# Substitutions in a nanobody against acylphosphatase

Target, acylphosphatase: MPAPCASRARARRAPPRRRAGPVAEVRAVVSGVVQGVGFRWWTARRCEQLGLSGGGENQVDGTVLVRASGDAAACEQLLADLRDGTAGRPGVVEDVVSQPLG

Starting nanobody (numbered sequentially along the chain): QVQLVESGGGLVQPGGSLRLSCAASGFTFSSYEMGWFRQDPGKEREFVAALNPSATEIAYADSVKGRFTISRDNAKNTLYLQMNNPKPEDTAVYYCARLVSGLIGGLKVYQFYWGQGTQVTVSS

Computed backbone of the complex, before any changes:
Amino acid sequence: MPAPCASRARARRAPPRRRAGPVAEVRAVVSGVVQGVGFRWWTARRCEQLGLSGGGENQVDGTVLVRASGDAAACEQLLADLRDGTAGRPGVVEDVVSQPLG
Amino acid sequence: QVQLVESGGGLVQPGGSLRLSCAASGFTFSSYEMGWFRQDPGKEREFVAALNPSATEIAYADSVKGRFTISRDNAKNTLYLQMNNPKPEDTAVYYCARLVSGLIGGLKVYQFYWGQGTQVTVSS
């Protein structure tokens, strides 16, 4: 079976769509002016952009629970975006309480 | 087959108005959250407005609040964006989106279905 061995030369380029790196999960409770302003929809879009499965869910106490999973670096970026914001993020984030990335 | 077809884009003068429509087919429109997003070349699609199935939860990006109005007509399977007093920075391709939430392993996740987009150009 020598043909499979000869074809490995293609593997050295970083795969652009690969998510074979460490998988992590995000669980973060976001407080502030975050309900009724589009924050959970922005969060869902941000997850999609980062290649994560996840989004935000409004809680009865006025917070948004953000849950996501996928590539660990993308999860770290999502947490940074929740804390620091990005252009067009609706609402006002006052605090982000998250579990350590697993 | 899910289809979202935007229309109503074009050239508009600052201070004028334009109404975008999104005709939906291939799914039960009245059961889904829907939204409008917009994109400049080379940038990410940015949130503009969204609403839930009954239009009782509606949200807008701060940059359009007070000027744009999202609405839906569930009987006609159509989503609208009324754009009043548009500004040059509102120039973009506008996309209709269906937001589908579900559970994967107990995790609430969203998927986006996108239309083809319609160009809005606000003259300077």

Every structure and outcome here reflects a computational model's view of the interface, and none was measured in a laboratory.

## Tyr110Trp

The first candidate replaced Tyr110, in the binder's CDR3 loop, with tryptophan. The tyrosine had hydrogen-bonded to target Arg40 and rested against Ala44 and Gly55. The verdict on Tyr110Trp was greatly improved predicted binding, and it became the running best.

Trp110 kept the Gly55 contact and formed a backbone-to-backbone hydrogen bond with target Gly54. Binder Lys108 gained a salt bridge to target Glu57, while binder Glu57 lost one to Arg40. Glycines leave a strand's surface open, so a ring settling there may have helped the two backbones pair.

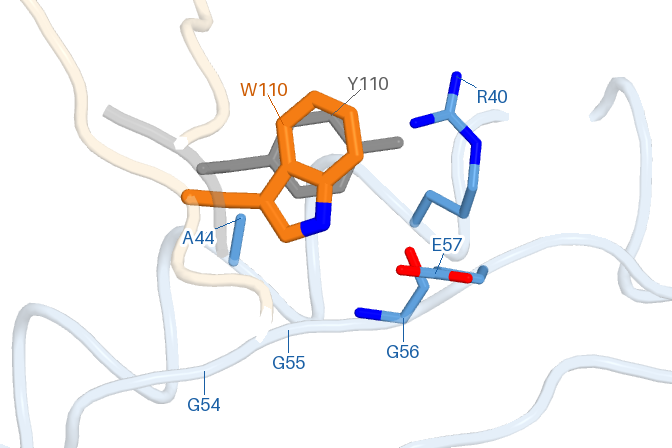
Tyr110Trp, with the old side chain gray, the new one orange, and target Arg40, Ala44 and Gly54 to Glu57 blue. Each close-up shows one of several predicted models, with close polar atoms joined by dashes; the text follows the consensus of the predictions, so the two can differ.

## Phe112His

Histidine replaced CDR3 Phe112, which lay against Trp41, Ala44, Arg45 and Glu48 on the target helix. The model indicated that Phe112His greatly weakened the interface, and it was discarded.

No reliable binding arrangement emerged. Histidine is smaller and more polar than phenylalanine, and was probably a poor cover for the helix's nonpolar surface.

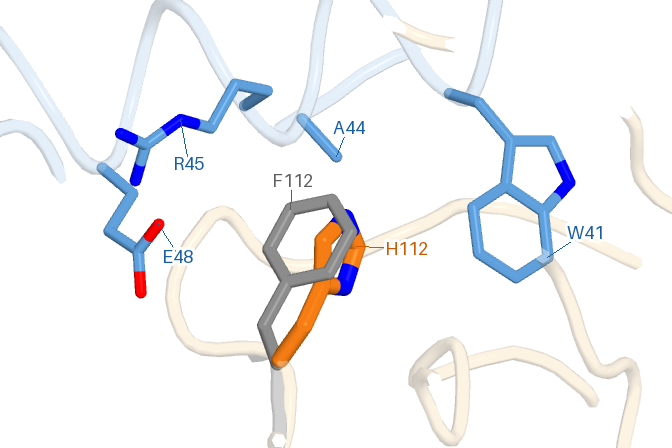
Phe112His laid onto the earlier pose, beside target Trp41, Ala44, Arg45 and Glu48.

## Glu57Ile

The binder's Glu57, in CDR2, had no persistent target contact in the running best and was changed to isoleucine. Glu57Ile probably left the nanobody binding less tightly, according to the prediction, so glutamate stayed.

Isoleucine found no lasting partner either, although binder Trp110 gained contact with target Ala44. These contacts did not explain the decline.

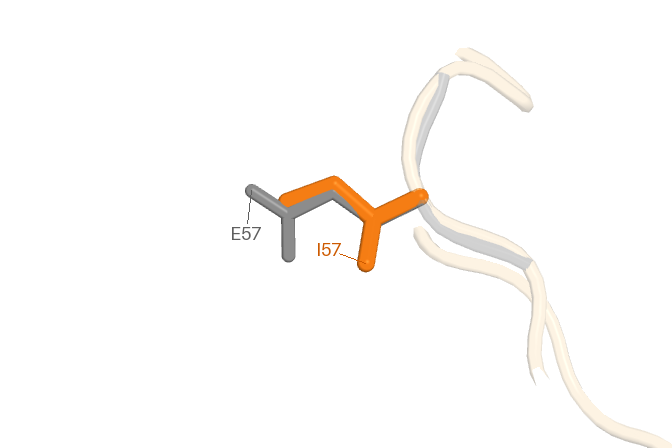
Glu57Ile, with the old binder laid onto the new pose and no target residue close enough to draw.

## Ala59Phe

Ala59 in CDR2, which touched Val37 in a target loop, became phenylalanine. The computed verdict on Ala59Phe was reduced binding, and alanine was retained.

The ring met target Gly36 and Gly38 instead, and the binder shifted. A broad, rigid side chain may have been unable to fit beside this loop without displacing its neighbors.

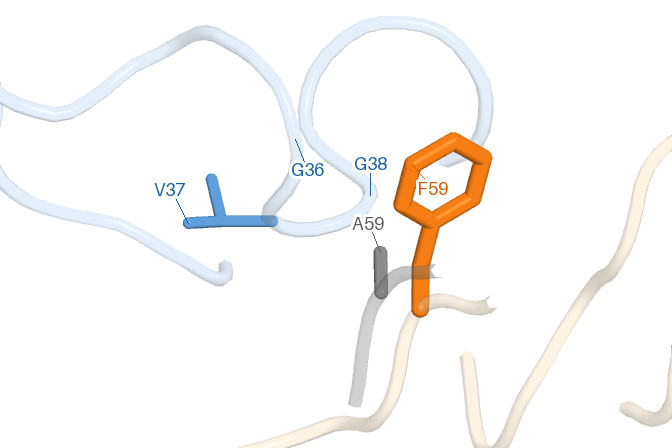
Ala59Phe beside target Gly36, Val37 and Gly38.

## Leu99Trp

Tryptophan replaced Leu99, a CDR3 residue nestled against target Trp41 and Ala44. In the model, Leu99Trp severely weakened the interface, leaving the running best unchanged.

The binder could not be placed with confidence. The bulky indole probably did not fit the space that leucine occupied against the helix.

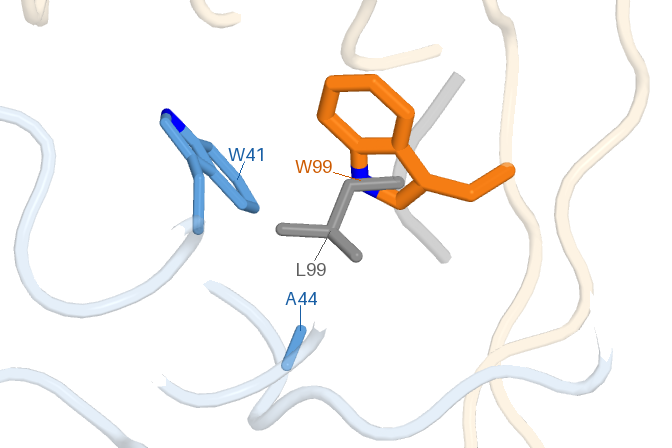
Leu99Trp beside target Trp41 and Ala44.

## Ala50Ile

Ala50 in CDR2, another neighbor of target Trp41, became isoleucine. Ala50Ile was predicted to leave the nanobody binding far less tightly and was dropped.

Ile50 still touched Trp41, but binder Phe47 no longer did, and Trp110 lost its backbone bond to target Gly54. A salt bridge from binder Glu44 to target Arg46 did not compensate. The extra bulk likely disturbed the fit around Trp41.

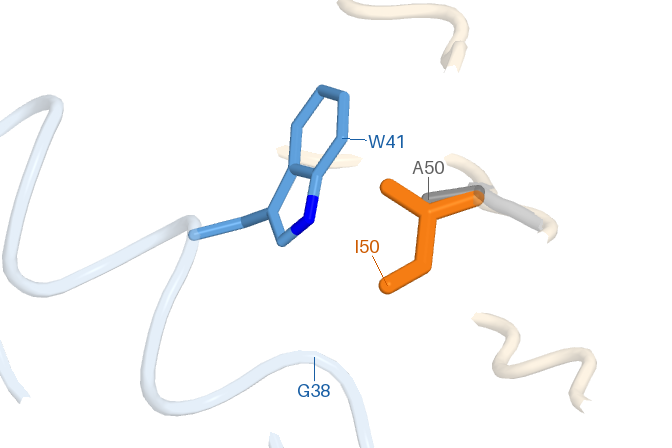
Ala50Ile near target Gly38 and Trp41, with the old binder laid onto the new pose.

## Ala50Ile, Ile58Thr and Gly106Thr

This candidate combined Ala50Ile and Ile58Thr in CDR2 with Gly106Thr in CDR3. Ala50 had rested on target Trp41, while Ile58 and Gly106 only grazed Gly36 and Arg67, respectively. The verdict was sharply reduced predicted binding, and none was kept.

The model settled on no dependable pose. Ala50Ile had been very damaging alone and may have sufficed here, so the threonines could not be judged.

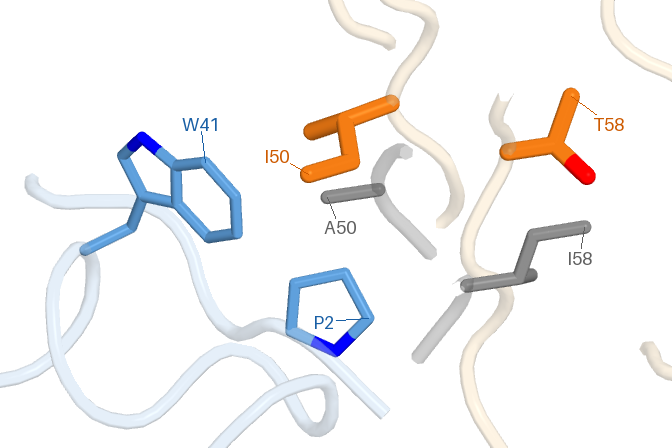
Ala50Ile and Ile58Thr with target Pro2 and Trp41.

## Lys108Gly

Glycine replaced CDR3 Lys108, which lay along target Glu57 and formed a salt bridge with it. The model showed Lys108Gly greatly weakening the interface, so lysine remained.

Gly108 merely brushed target Gly54. The binder moved, separating its Phe37 from target Arg45 and its Leu99 from Ala44. Removing the charge pair while making the loop more flexible probably cost CDR3 an anchor.

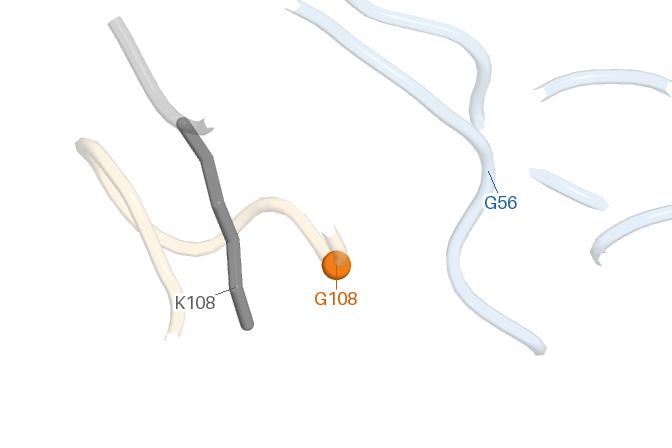
Lys108Gly near target Gly56, with the old binder laid onto the new pose.

## Leu99Lys

Binder Leu99, in contact with target Trp41 and Ala44, was changed to lysine. Judging by the prediction, Leu99Lys probably left binding much weaker, and it was set aside.

No convincing complex was obtained. Lysine would bring a positive charge into a nonpolar contact near target Arg40, where shedding its surrounding water was likely costly.

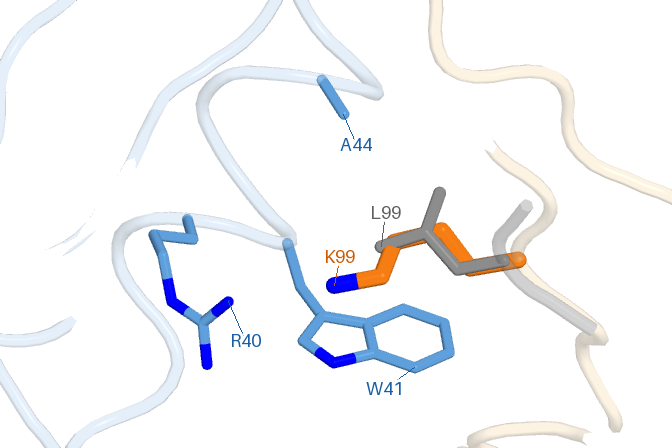
Leu99Lys beside target Arg40, Trp41 and Ala44.

## Leu107Glu, Lys108Glu and Phe112Ile

Leu107Glu, Lys108Glu and Phe112Ile altered CDR3 together. Leu107 had covered target strand residues Ser53, Arg67, Ala68 and Ser69, Lys108 had paired with target Glu57, and Phe112 had lain on the helix. The modelled verdict was reduced binding, and the running best stood.

In a shifted pose, Glu107 had no stable contact, Glu108 formed a salt bridge with target Arg67, and Ile112 reached only Ala44 and Arg45. Lost nonpolar packing may have outweighed the new charge pair, but the individual effects could not be separated.

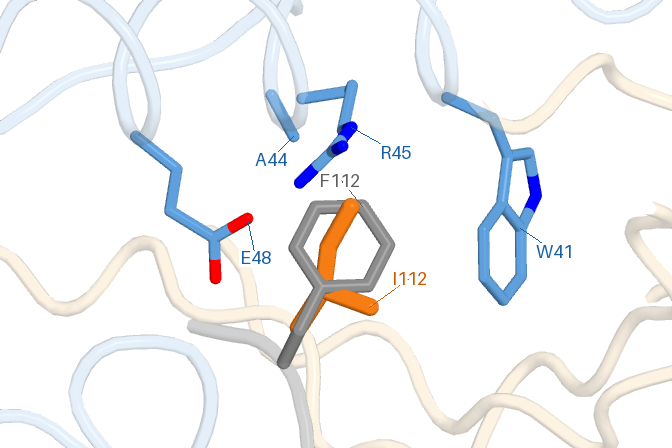
Phe112Ile beside target Trp41, Ala44, Arg45 and Glu48.

## Ala59His

Histidine replaced binder Ala59, next to target Val37. The model indicated that Ala59His weakened the interface, and it was not adopted.

His59 touched target Gly36 instead, and binder Leu107 lost contact with Ser69. Phenylalanine had also given up Val37, suggesting that flat rings suited this loop poorly.

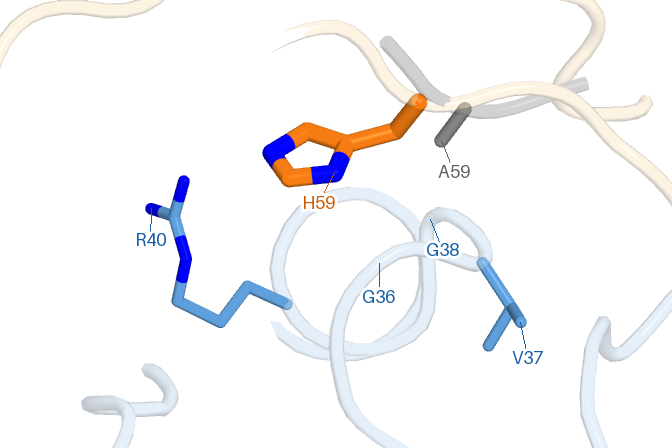
Ala59His beside target Gly36, Val37, Gly38 and Arg40.

## Leu99Met

Methionine took the place of binder Leu99 against target Trp41 and Ala44. Leu99Met was expected to leave the nanobody binding less tightly, so leucine stayed.

Met99 kept Trp41 but lost Ala44. Target Trp41 also gained contacts with binder Glu57 and Ala59 while losing Phe37. Since methionine is also nonpolar, leucine's branched shape probably mattered in addition to its hydrophobicity.

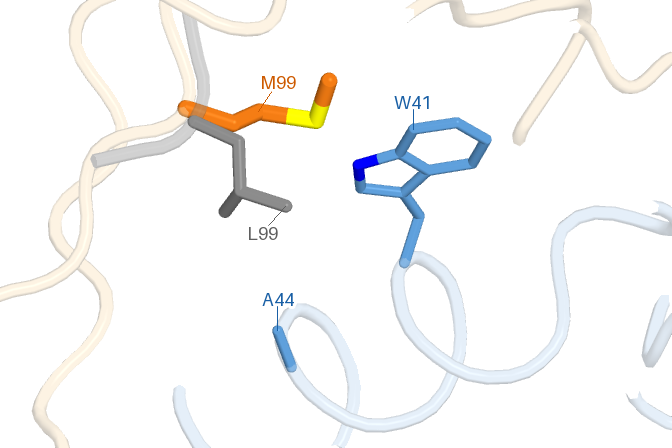
Leu99Met beside target Trp41 and Ala44.

## Ile58Leu, Leu99Tyr and Phe112Tyr

This candidate joined Ile58Leu, at a residue that skimmed target Gly36, with Leu99Tyr and Phe112Tyr, at residues that both pressed on Trp41 and Ala44. The verdict was greatly reduced predicted binding, and all were discarded.

The binder's placement was uncertain. The tyrosines may have crowded the helix or buried unpaired hydroxyl groups, although no single substitution could be blamed.

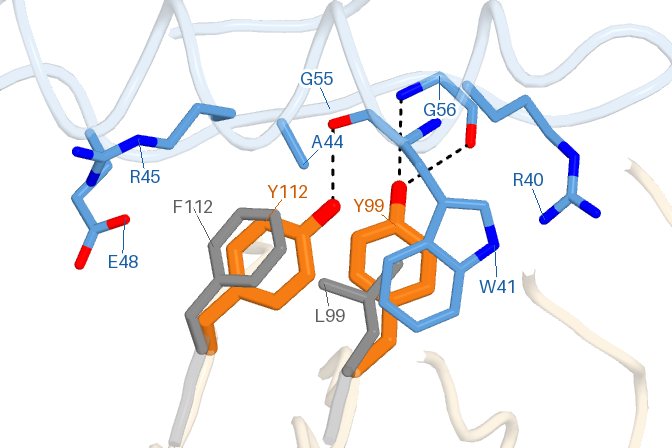
Phe112Tyr and Leu99Tyr with target residues including Arg40, Trp41, Ala44, Arg45 and Glu48.

## Gln111Tyr

Gln111 in CDR3, which had no lasting contact with the target, became tyrosine. According to the model, Gln111Tyr strengthened the interface, and it joined Tyr110Trp in the running best.

Tyr111 had no consistent partner either, while binder Leu99 lost target Ala44 and Phe112 lost Glu48. The contacts did not account for the gain, though an effect on loop shape was possible.

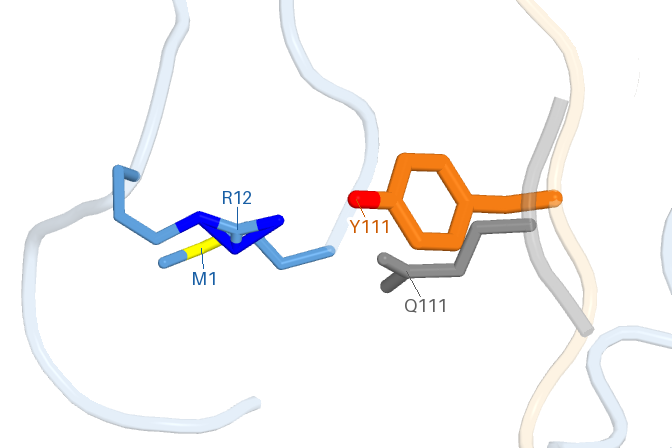
Gln111Tyr with target Met1 and Arg12.

## Leu99Phe

Binder Leu99, now touching only target Trp41, was changed to phenylalanine. Leu99Phe probably left the nanobody binding far less tightly, by the model's estimate, and was rejected.

Phe99 still met Trp41, and binder Phe112 regained target Glu48, so the contacts alone offered no explanation. Together with the earlier substitutions here, the result suggested a site closely matched to leucine's shape.

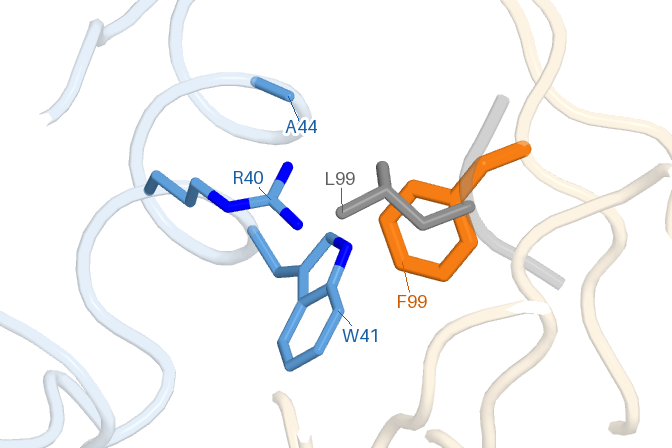
Leu99Phe beside target Arg40, Trp41 and Ala44.

## Ala59Val

Valine replaced binder Ala59, which now lay against target Gly36 and Val37. The verdict on Ala59Val was essentially unchanged predicted binding, and the running best kept alanine.

Val59 preserved those contacts and added Gly38, while binder Gln3 reached target Arg10. The loop seemed to tolerate a compact aliphatic group better than a ring, although added contacts brought no clear benefit.

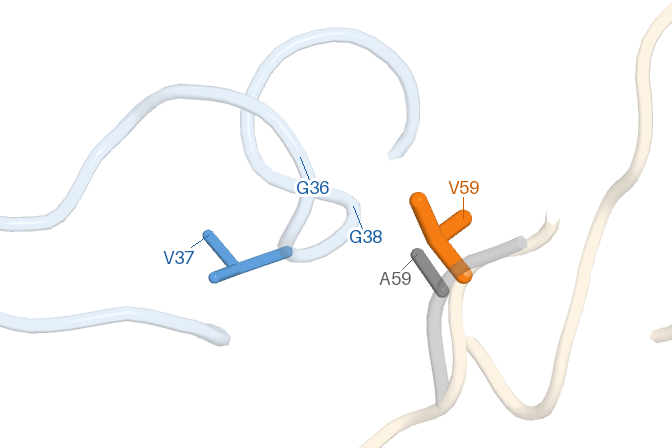
Ala59Val beside target Gly36, Val37 and Gly38.

## Ala59Ile, Gly102Arg and Trp110Phe

Ala59Ile in CDR2 was combined with Gly102Arg and Trp110Phe in CDR3. Ala59 had touched target Gly36 and Val37, and Gly102 had no regular partner. Trp110 had rested on target Gly55 and hydrogen-bonded to the backbones of Gly54 and Gly56. The model indicated that the combination strengthened the interface, making it the running best.

Ile59 kept alanine's contacts, and Arg102 made no persistent ones. Phe110 preserved the Gly54 backbone bond and lay across target Gly55, Gly56 and Glu57, while binder Glu33 lost its hydrogen bond to Trp41. Phenylalanine may have fitted the strand well, but no substitution could be credited individually.

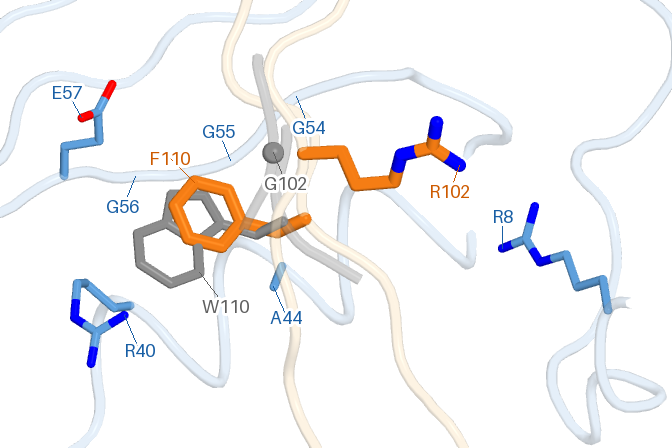
Trp110Phe and Gly102Arg with target Arg8, Arg40, Ala44 and Gly54 to Glu57.

## Leu99Phe, Leu107Lys and Phe112Tyr

This candidate brought Leu99Phe, Leu107Lys and Phe112Tyr together in CDR3. Leu99 had touched target Trp41, Leu107 had covered target Ser53 and Arg67, and Phe112 had lain against target Trp41, Ala44 and Arg45. The combination was predicted to leave the nanobody binding far less tightly, so the running best stood.

The model found no trustworthy placement for the binder. Leu99Phe had already been very costly alone, and a lysine near target Arg67 may have added charge repulsion, but each substitution's share remained unknown.

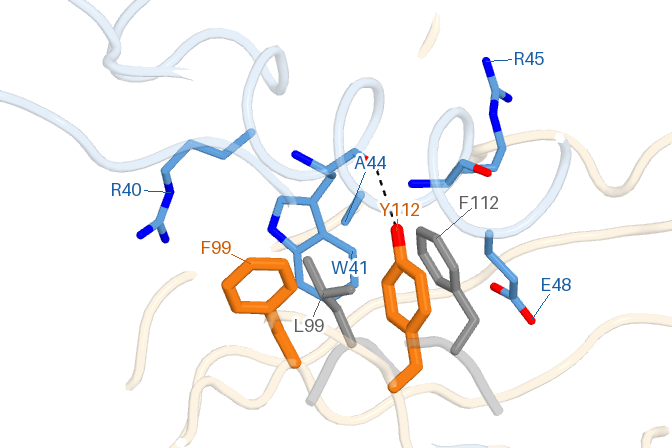
Phe112Tyr and Leu99Phe with target Arg40, Trp41, Ala44, Arg45 and Glu48.

## What the target wants from a binder

The best design overall carried Ala59Ile, Gly102Arg, Tyr110Phe and Gln111Tyr. Its interface was confidently modelled, and its predicted binding was far better than the starting nanobody's.

Final sequence: QVQLVESGGGLVQPGGSLRLSCAASGFTFSSYEMGWFRQDPGKEREFVAALNPSATEIIYADSVKGRFTISRDNAKNTLYLQMNNPKPEDTAVYYCARLVSRLIGGLKVFYFYWGQGTQVTVSS

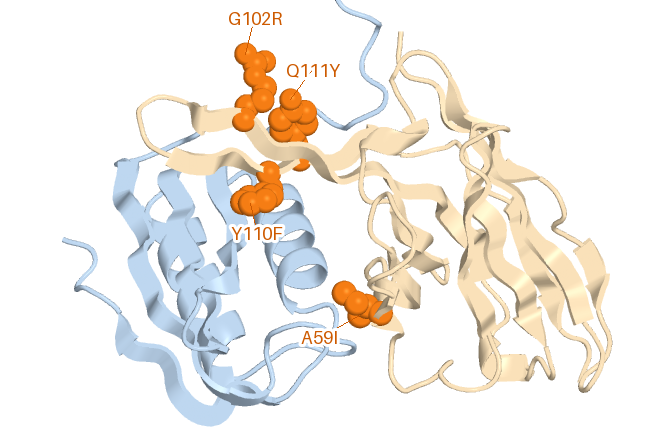
The final complex, with the target pale blue, the binder pale orange and the side chains that differ from the start as orange spheres.

The predictions favored a close nonpolar fit around target Trp41, supplied by a small Ala50, a branched Leu99 and an aromatic Phe112, together with framework Phe37 and Phe47. Nearby, binder Glu33 paired with target Arg40.

Along the target's strands, they favored tryptophan or phenylalanine at binder position 110, with its backbone bonded to Gly54, and a positive Lys108 facing target Glu57. Nonpolar Leu107 covered Ser53 and Arg67, although it was never varied alone. Tyrosine was preferred to glutamine at 111, and position 59 accepted aliphatic side chains.

The predictions argued against enlarging Ala50, replacing Leu99, placing rings at 59 or histidine at 112, removing the Lys108 side chain, and exchanging binder Glu57 for isoleucine.